Side-chain substitutions in a minibinder against an Oceanospirillales redoxin

A tryptophan stands immediately before the motif of paired cysteines in the target, a redoxin from Oceanospirillales. The modelled site ran from this bulky ring across a largely nonpolar loop to the edge of a β-sheet, and the 73-residue minibinder met it with three helices and a short strand.

Target sequence: MSVFRRLSHWVLATLLTLTSAGLLAAEADSTKPQAPAFTLPLLDSTGLTGSEVSLSDYQGQVVYLDFWASWCTPCRKSLPWADALYQELKDQGFTVLAINLDEEQEMATEFLQEVPLSFPVLYDGTGTVPPQYQVVGMPTSYIVDRDGKLRAVHTGFNPASADQVADAIRTLIAGTGR

Starting binder: SEEQEEEDEQVIKELMQQNGMYLWDDPKLLGLWDKLQQINKRLSQEEYMKLMKRTHAASEEWQAEQEALEENQ

In silico complex, binder last:
């Protein structure tokens, strides 16, 4: 990812000492990368619906992009939490997109029968998207702002970080976190 | 190589032990993110997904152990 231009990467402290104040903040002047694009089939508790969803369909909204699988034990807590947040904020320019990674689709539909969700669930059984986002475990989620830029990553699930995510989302919805 | 696989697993284990919300440019993650990008370049999609599934399972076991230790204190 080009945002990882730390590289060669920079000896930031050396650069700062060699330049006038404020001239270079290249290492500290982080670039918010564009969230990688995808188009995936929409999934519900009975199977694929025949529709597809692209991330770009949600340009202009704040997106909580969630990666999950039926074999992810903490996802049973994180997904209902995301659903409650979605129901609270969906009319304020917010959505959740949940990307399912079960290789066998029936495992995903069985899960959705047990854990109903009101936001779009997308199917990626071959795992095309996780490498693009560098997902290494679940739950892993990303906050994508209204311009399609990655703002934060949420790894794992616990009450303190969940509160931080909700606050960050509310800030981005209000436009104060630009 | 076996040494490279051990290094790759260590990077992923360190990432999997990070529970929380992080800004995209958080210094705690930047070095790990770069290492993960290099791993990603070496693996096919299928290999990446197999590695992710295996390390996720190990992460759940580690988290369960941490919870048990906290409960016993």
């Amino acid at each position: 990812m080009s945002v990882f231009r730390r590289l060669s990467h920079w000896v930031l402290a050396t650069l700062l000492t060699l330049t006038s104040a404020g001239l270079l903040a290249a290492e500290a002047d982080s670039t918010k990368p564009q969230a990688p694009a995808f188009t995936l089939p929409l999934l519900d508790s009975t199977g694929l619906t025949g529709s597809e969803v692209s991330l770009s369909d949600y340009q202009g909204q704040v997106v909580y992009l969630d990666f999950w699988a039926s074999w992810c034990t903490p996802c049973r807590k994180s997904l209902p939490w995301a659903d409650a947040l979605y129901q609270e904020l969906k009319d304020q320019g917010f959505t959740v997109l949940a990307i399912n990674l079960d290789e066998e689709q029936e495992m995903a539909t069985e899960f959705l029968q047990e854990v109903p969700l009101s936001f779009p669930v997308l199917y990626d059984g071959t795992g095309t998207v996780p490498p693009q986002y560098q997902v290494v475990g679940m739950p892993t989620s990303y906050i994508v702002d209204r311009d399609g830029k990655l703002r934060a990553v949420h790894t794992g699930f616990n009450p303190a970080s969940a509160d931080q995510v909700a606050d960050a989302i509310r800030t981005l919805i209000a436009g104060t976190g630009r | 190589s076996e040494e490279q696989e051990e290094e790759d697993e260590q990077v992923i284990k360190e990432l999997m032990q990070q529970n929380g919300m992080y800004l995209w440019d958080d210094p705690k993650l930047l070095g790990l993110w770069d290492k993960l990008q290099q791993i990603n370049k070496r693996l096919s999609q299928e290999e990446y997904m197999k590695l992710m599934k295996r390390t996720h399972a190990a992460s759940e076991e580690w988290q369960a152990e941490q919870e048990a230790l906290e409960e016993n204190q």

Nothing was measured in the laboratory: all structures and outcomes were computed. Each variant was made from, and compared with, the best design so far, here called the template.

1. The first variant combined N19Q, D25E and M49D. In the binder's loops, Asn19 grazed target residues Thr155 to Asn158 and Asp25 had no stable partner, while Met49 in helix 3 rested on the target's Gly127 and Pro130. Predicted affinity worsened. Gln19 met target Gly156 and Glu25 formed a salt bridge with target Lys32, but Asp49 lost contact. A short carboxylate probably suited position 49 poorly, although its effect was not isolated.

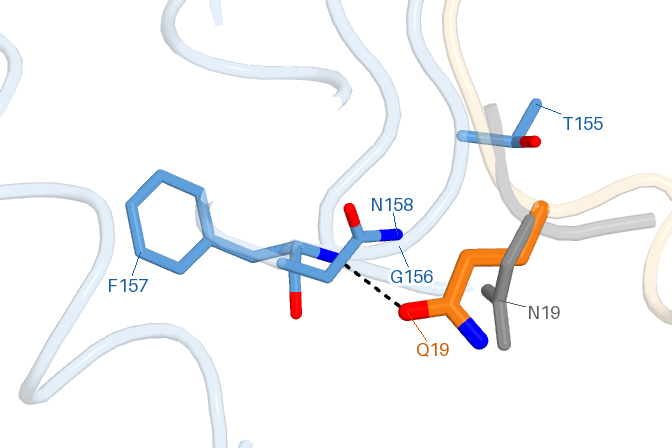
N19Q beside target Thr155 to Asn158, with the old side chain gray, the new one orange and target residues blue. These views use one predicted model apiece and draw its polar contacts as dashes; the text follows the consensus of the predictions, so the two can differ.

2. E60F replaced a helix 3 glutamate that lay against the target's Thr73 and Pro74 and hydrogen-bonded to the threonine's side chain and backbone. The complex was predicted to form less readily. Phe60 kept the packing but lost the hydrogen bonds, suggesting that this spot needed a polar acceptor.

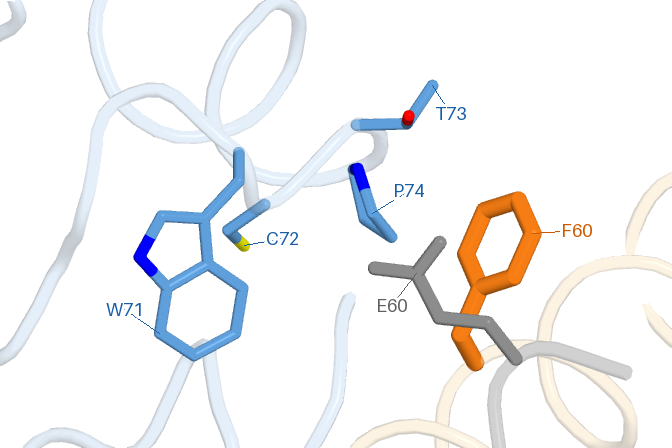
E60F beside target Trp71, Cys72, Thr73 and Pro74.

3. N40L altered helix 2, where Asn40 touched target Pro131 and hydrogen-bonded to its backbone. The variant was expected to bind less strongly than the template. Leu40 lay against target Gln134 instead, and its inability to form a side-chain hydrogen bond was the likely cost.

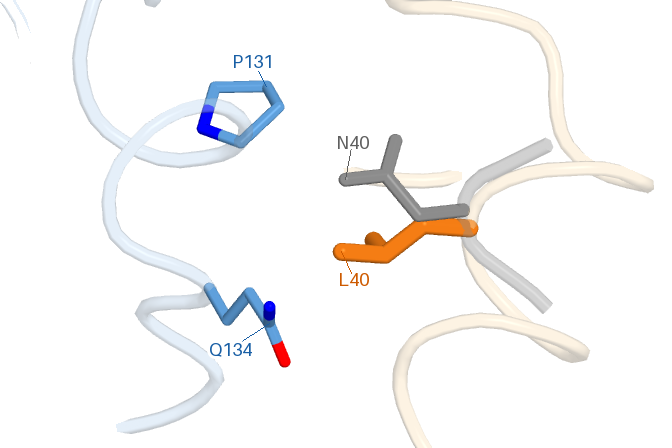
N40L with target Pro131 and Gln134.

4. W24V, D25L and L30G were made together. The binder's loop residue Trp24 contacted target Pro33, Tyr142 and Leu150, whereas its Asp25 and Leu30 (helix 2) had no lasting partners. With these in the sequence, computed affinity was lower. Val24 retained a backbone hydrogen bond to target Arg151 but no longer reached Tyr142, and Leu25 met target Pro33. Either the missing indole or a helix loosened by glycine could have been responsible.

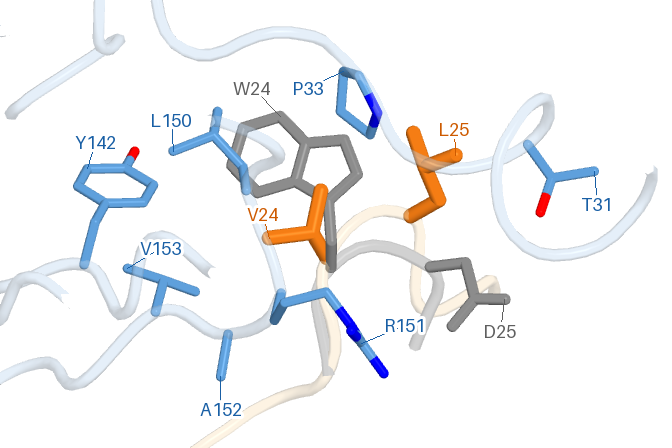
W24V and D25L near target Pro33, Tyr142, Leu150 and Arg151.

5. S59Y replaced a helix 3 serine that made no persistent contact with the target. Predicted affinity rose sharply, and the variant became the template. Tyr59 reached target Gly156, while the binder's Leu15 and Met16 settled against target Thr155. Glycine leaves its backbone exposed, and the ring plausibly covered a surface too distant for serine.

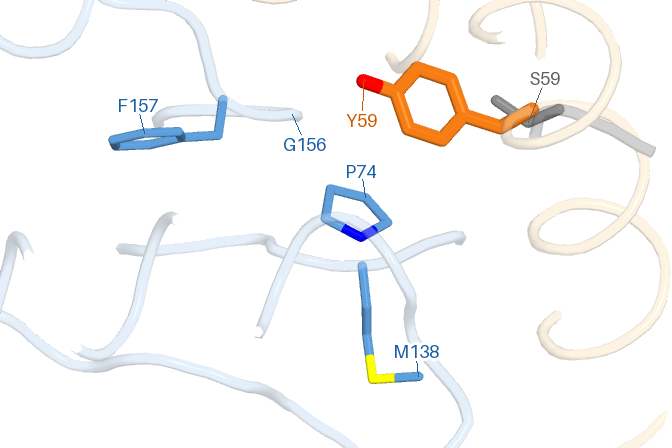
S59Y with target Pro74, Met138, Gly156 and Phe157.

6. M21I changed a strand residue lying among the target's Ala152, Gln164, Val165 and Ala168. Modelled affinity was roughly maintained, and the template was kept. Ile21 held all these contacts except Ala168, so a shorter hydrophobic side chain appeared sufficient.

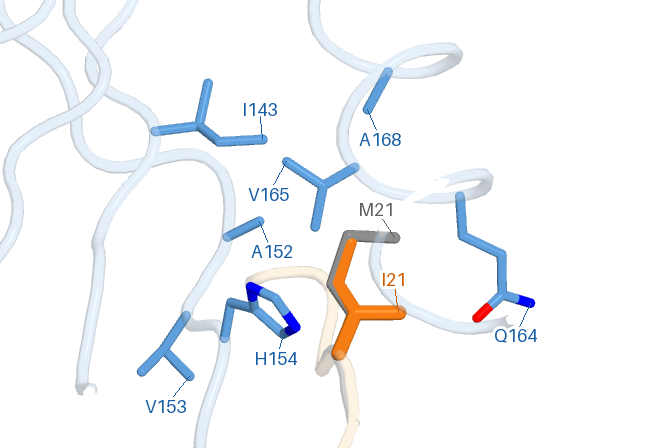
M21I among target Ala152, Gln164, Val165 and Ala168.

7. M52L exchanged the helix 3 methionine that contacted target Leu101, Val135 and Val136. The complex was predicted to form far less readily. Leu52 kept the valines but fell short of Leu101, and helix 1 lost contacts with target Thr155. This hydrophobic patch seemed to require more reach than leucine offered.

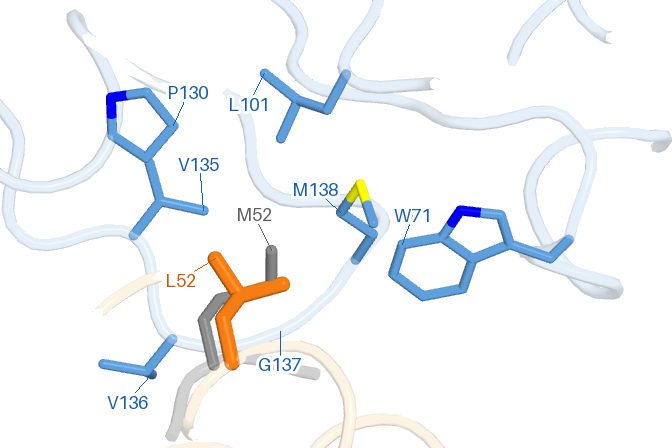
M52L with target Trp71, Leu101, Val135 and Val136.

8. The next variant carried L15A, M16L and L23I. In helix 1, Leu15 and Met16 both touched target Thr155, with Met16 also covering Val136 and Gly137; Leu23 in the strand only brushed target Arg151 and Ala152. Predicted binding was much weaker than the template's. Ala15 lost contact, Leu16 gave up Thr155, and Ile23 remained peripheral. The helix 1 substitutions were thus the likelier cause, though their shares could not be separated.

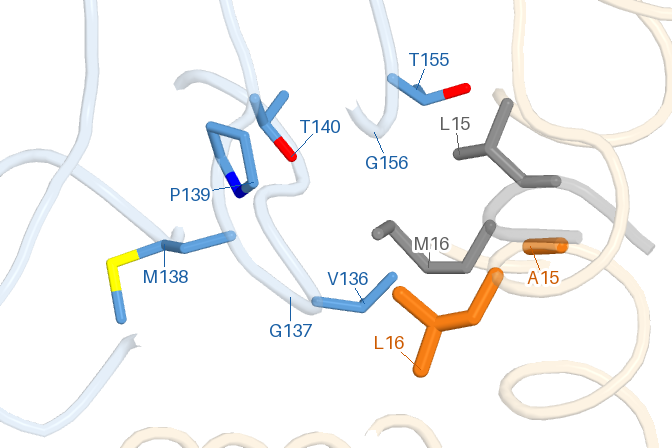
M16L and L15A near target Val136, Gly137 and Thr155.

9. I12A shortened a helix 1 side chain that rested on target Val136. Once it was in place, expected affinity was higher, and the substitution was carried forward. Ala12 still touched Val136, now joined by the binder's Leu15 and Thr55. The smaller residue may have let its neighbours fit more closely around the valine.

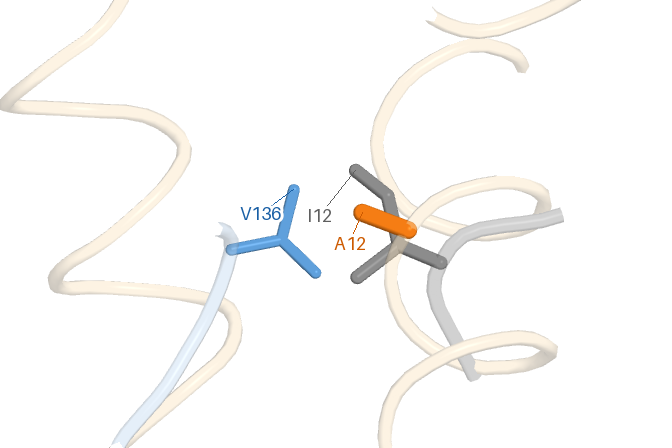
I12A beside target Val136.

10. G20Y, Y59I and E60L were combined. The strand's Gly20 paired with the backbone of target Thr155, Tyr59 covered target Gly156, and Glu60 hydrogen-bonded to target Thr73. Computed affinity fell steeply. Tyr20 lay against target Val153 and Thr155 without that pairing, Ile59 had no stable partner, and Leu60 retained only target Pro74. Any of these losses could have contributed, and those in helix 3 were consistent with variants 2 and 5.

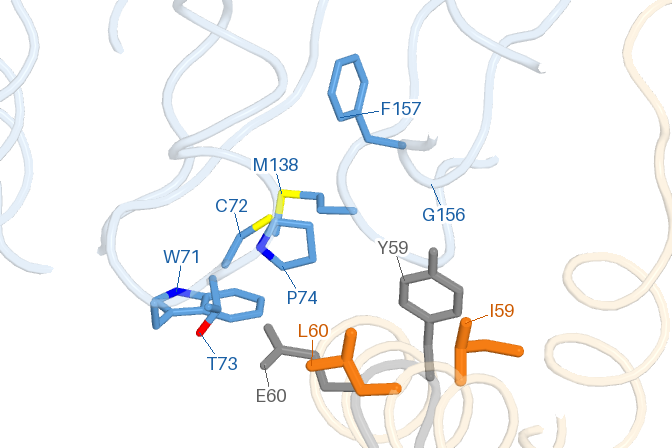
E60L and Y59I near target Thr73, Pro74 and Gly156.

11. N19D placed a charge on a loop residue whose backbone hydrogen-bonded to target Thr155 and Asn158. Predicted affinity was essentially maintained, leaving the template unchanged. Asp19 added hydrogen bonds to the target's Asn158 and the backbone of Phe157, a gain perhaps offset by the cost of stripping water from a carboxylate.

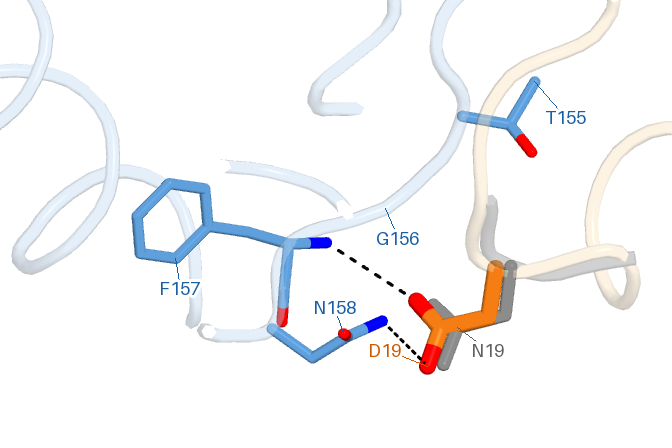
N19D alongside target Thr155, Gly156, Phe157 and Asn158.

12. H56I replaced a helix 3 histidine that sat against target Trp71, Cys72, Gly137 and Met138 and hydrogen-bonded to the Met138 backbone. The complex was expected to form less readily. Ile56 lost both that bond and the cysteine contact, suggesting that the site favored a flat ring able to pack and hydrogen-bond at once.

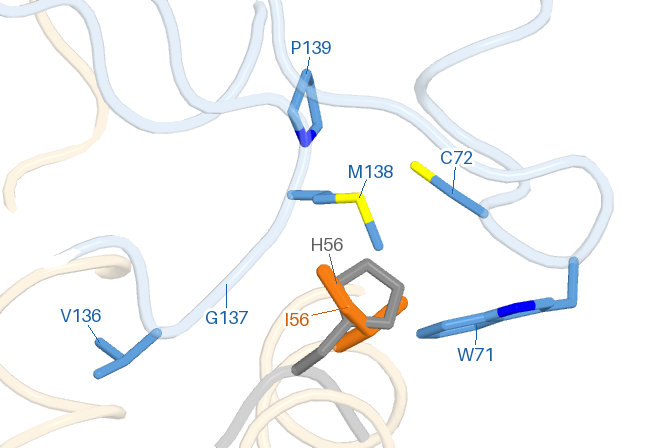
H56I with target Trp71, Cys72, Gly137 and Met138.

13. M21L, M49Y and E60L came together. Met21 had occupied the target patch that includes Ala168, Met49 had touched target Gly127 and Pro130, and Glu60 had bonded to target Thr73. The variant was modelled as binding less strongly than the template. Leu21 lost Ala168, Tyr49 moved to target Glu103, and Leu60 lost Thr73. Since variant 6 tolerated losing Ala168, the missing hydrogen bonds were a likelier, though unproven, cause.

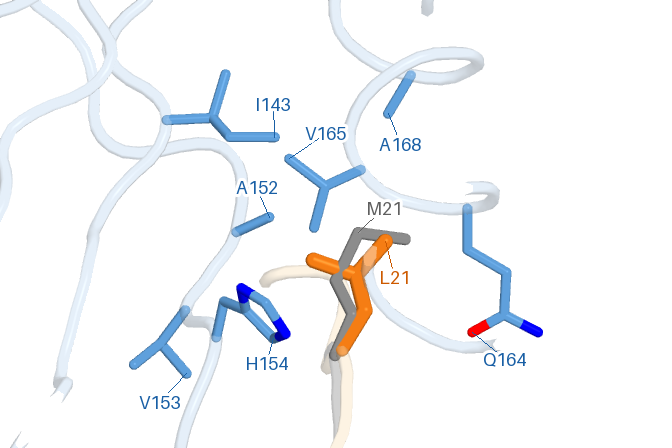
M21L among target Ala152, Gln164, Val165 and Ala168.

14. M49R changed only the methionine lying on target Gly127 and Pro130. With arginine there, predicted affinity was about unchanged, and the template stood. Arg49 traded those contacts for a salt bridge with target Glu103 and a hydrogen bond to the Thr126 backbone, apparently an even exchange. The same acidic neighbour might have disfavored aspartate in variant 1.

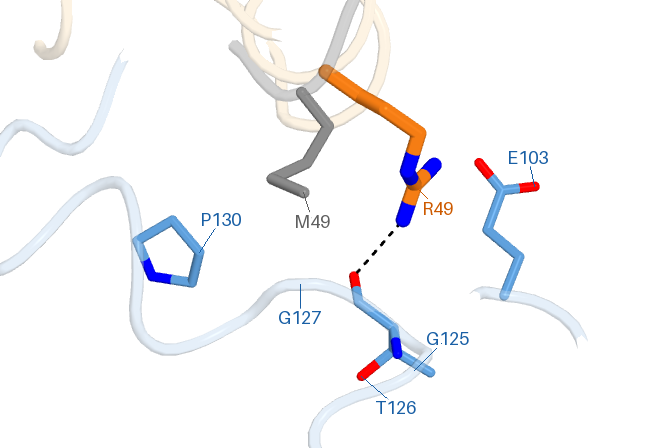
M49R with target Glu103, Thr126, Gly127 and Pro130.

15. D25S removed the charge from a loop residue that, in this template, touched target Thr31. Computed affinity stayed about where it was, and the substitution was not retained. Ser25 made the same contact, so the carboxylate probably contributed little.

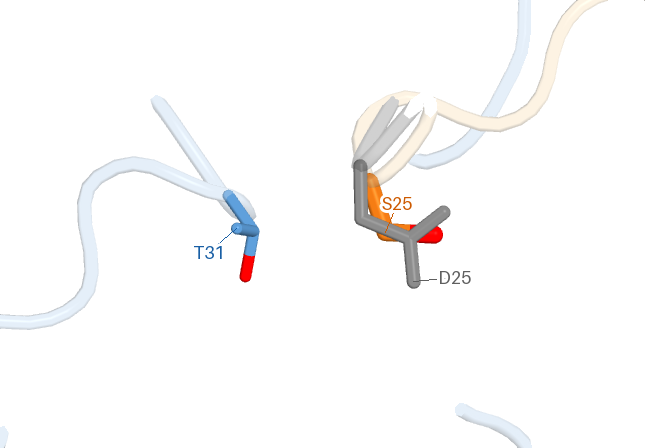
D25S beside target Thr31.

16. A12I, L15Y and M16Q altered helix 1 residues that all touched target Val136; Leu15 and Met16 also met target Thr155. Predicted affinity worsened greatly. Ile12 and Tyr15 stayed on Val136, but Gln16 exchanged its packing for a hydrogen bond to that valine's backbone. Reversing I12A presumably explained part of the decline, and crowding at position 15 or polarity at 16 may have added to it.

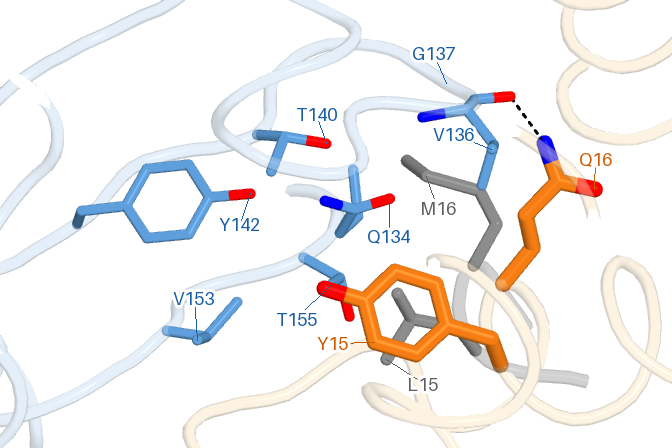
M16Q and L15Y near target Val136, Gly137 and Thr155.

17. Y22M, N40S and M52F were introduced together. The strand's Tyr22 touched target Val153 and paired with its backbone, Asn40 bonded to target Pro131, and Met52 contacted target Leu101, Val135 and Val136. The complex was predicted to form more readily, and this variant became the template. Met22 preserved the backbone pairing, and Ser40 hydrogen-bonded to target Gln134. Phe52 kept the methionine's partners and added target Trp71, Gly137 and Met138. Fuller coverage of this patch was a plausible explanation, but none of these substitutions was tested alone.

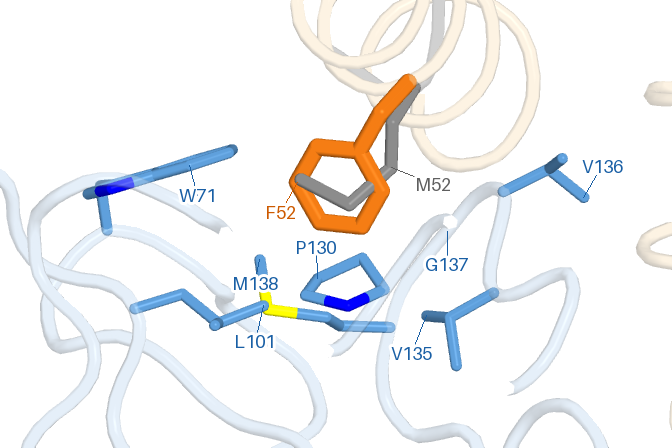
M52F among target Trp71, Leu101 and Val135 to Met138.

Variant 17 was the best design overall. It carried I12A, Y22M, N40S, M52F and S59Y, and its predicted binding was far stronger than that of the starting binder.

Final binder: SEEQEEEDEQVAKELMQQNGMMLWDDPKLLGLWDKLQQISKRLSQEEYMKLFKRTHAAYEEWQAEQEALEENQ

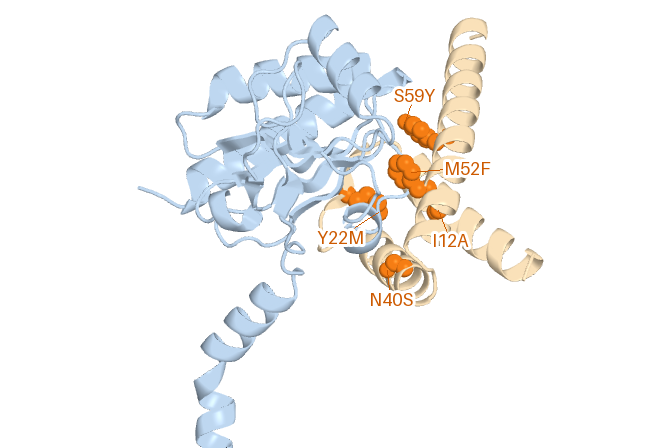
The final complex, with the target pale blue, the binder pale orange and side chains that differ from the start as orange spheres.

The predictions favored a binder whose helix 3 covered the surface around target Trp71. That meant a long or aromatic hydrophobic residue at position 52, histidine at 56 to bond with the backbone of target Met138, tyrosine at 59 over target Gly156, and glutamate at 60 to accept hydrogen bonds from target Thr73. Around target Val136 and Thr155, they favored a small residue at binder position 12, with leucine at 15 and methionine at 16. Along the target's sheet, the best designs kept backbone pairing through binder positions 20, 22 and 24, with glycine at 20, a hydrophobic side chain at 21 and tryptophan at 24. Position 40 appeared to suit a small polar residue, while 19, 25 and 49 tolerated some changes of charge.

The predictions disfavored leucine at 52, isoleucine at 12, and nonpolar replacements for the hydrogen-bonding residues at 40, 56 and 60. On the weaker evidence of combined substitutions, they also argued against alanine or tyrosine at 15, leucine or glutamine at 16, bulk at 20, a small side chain at 24 and aspartate at 49.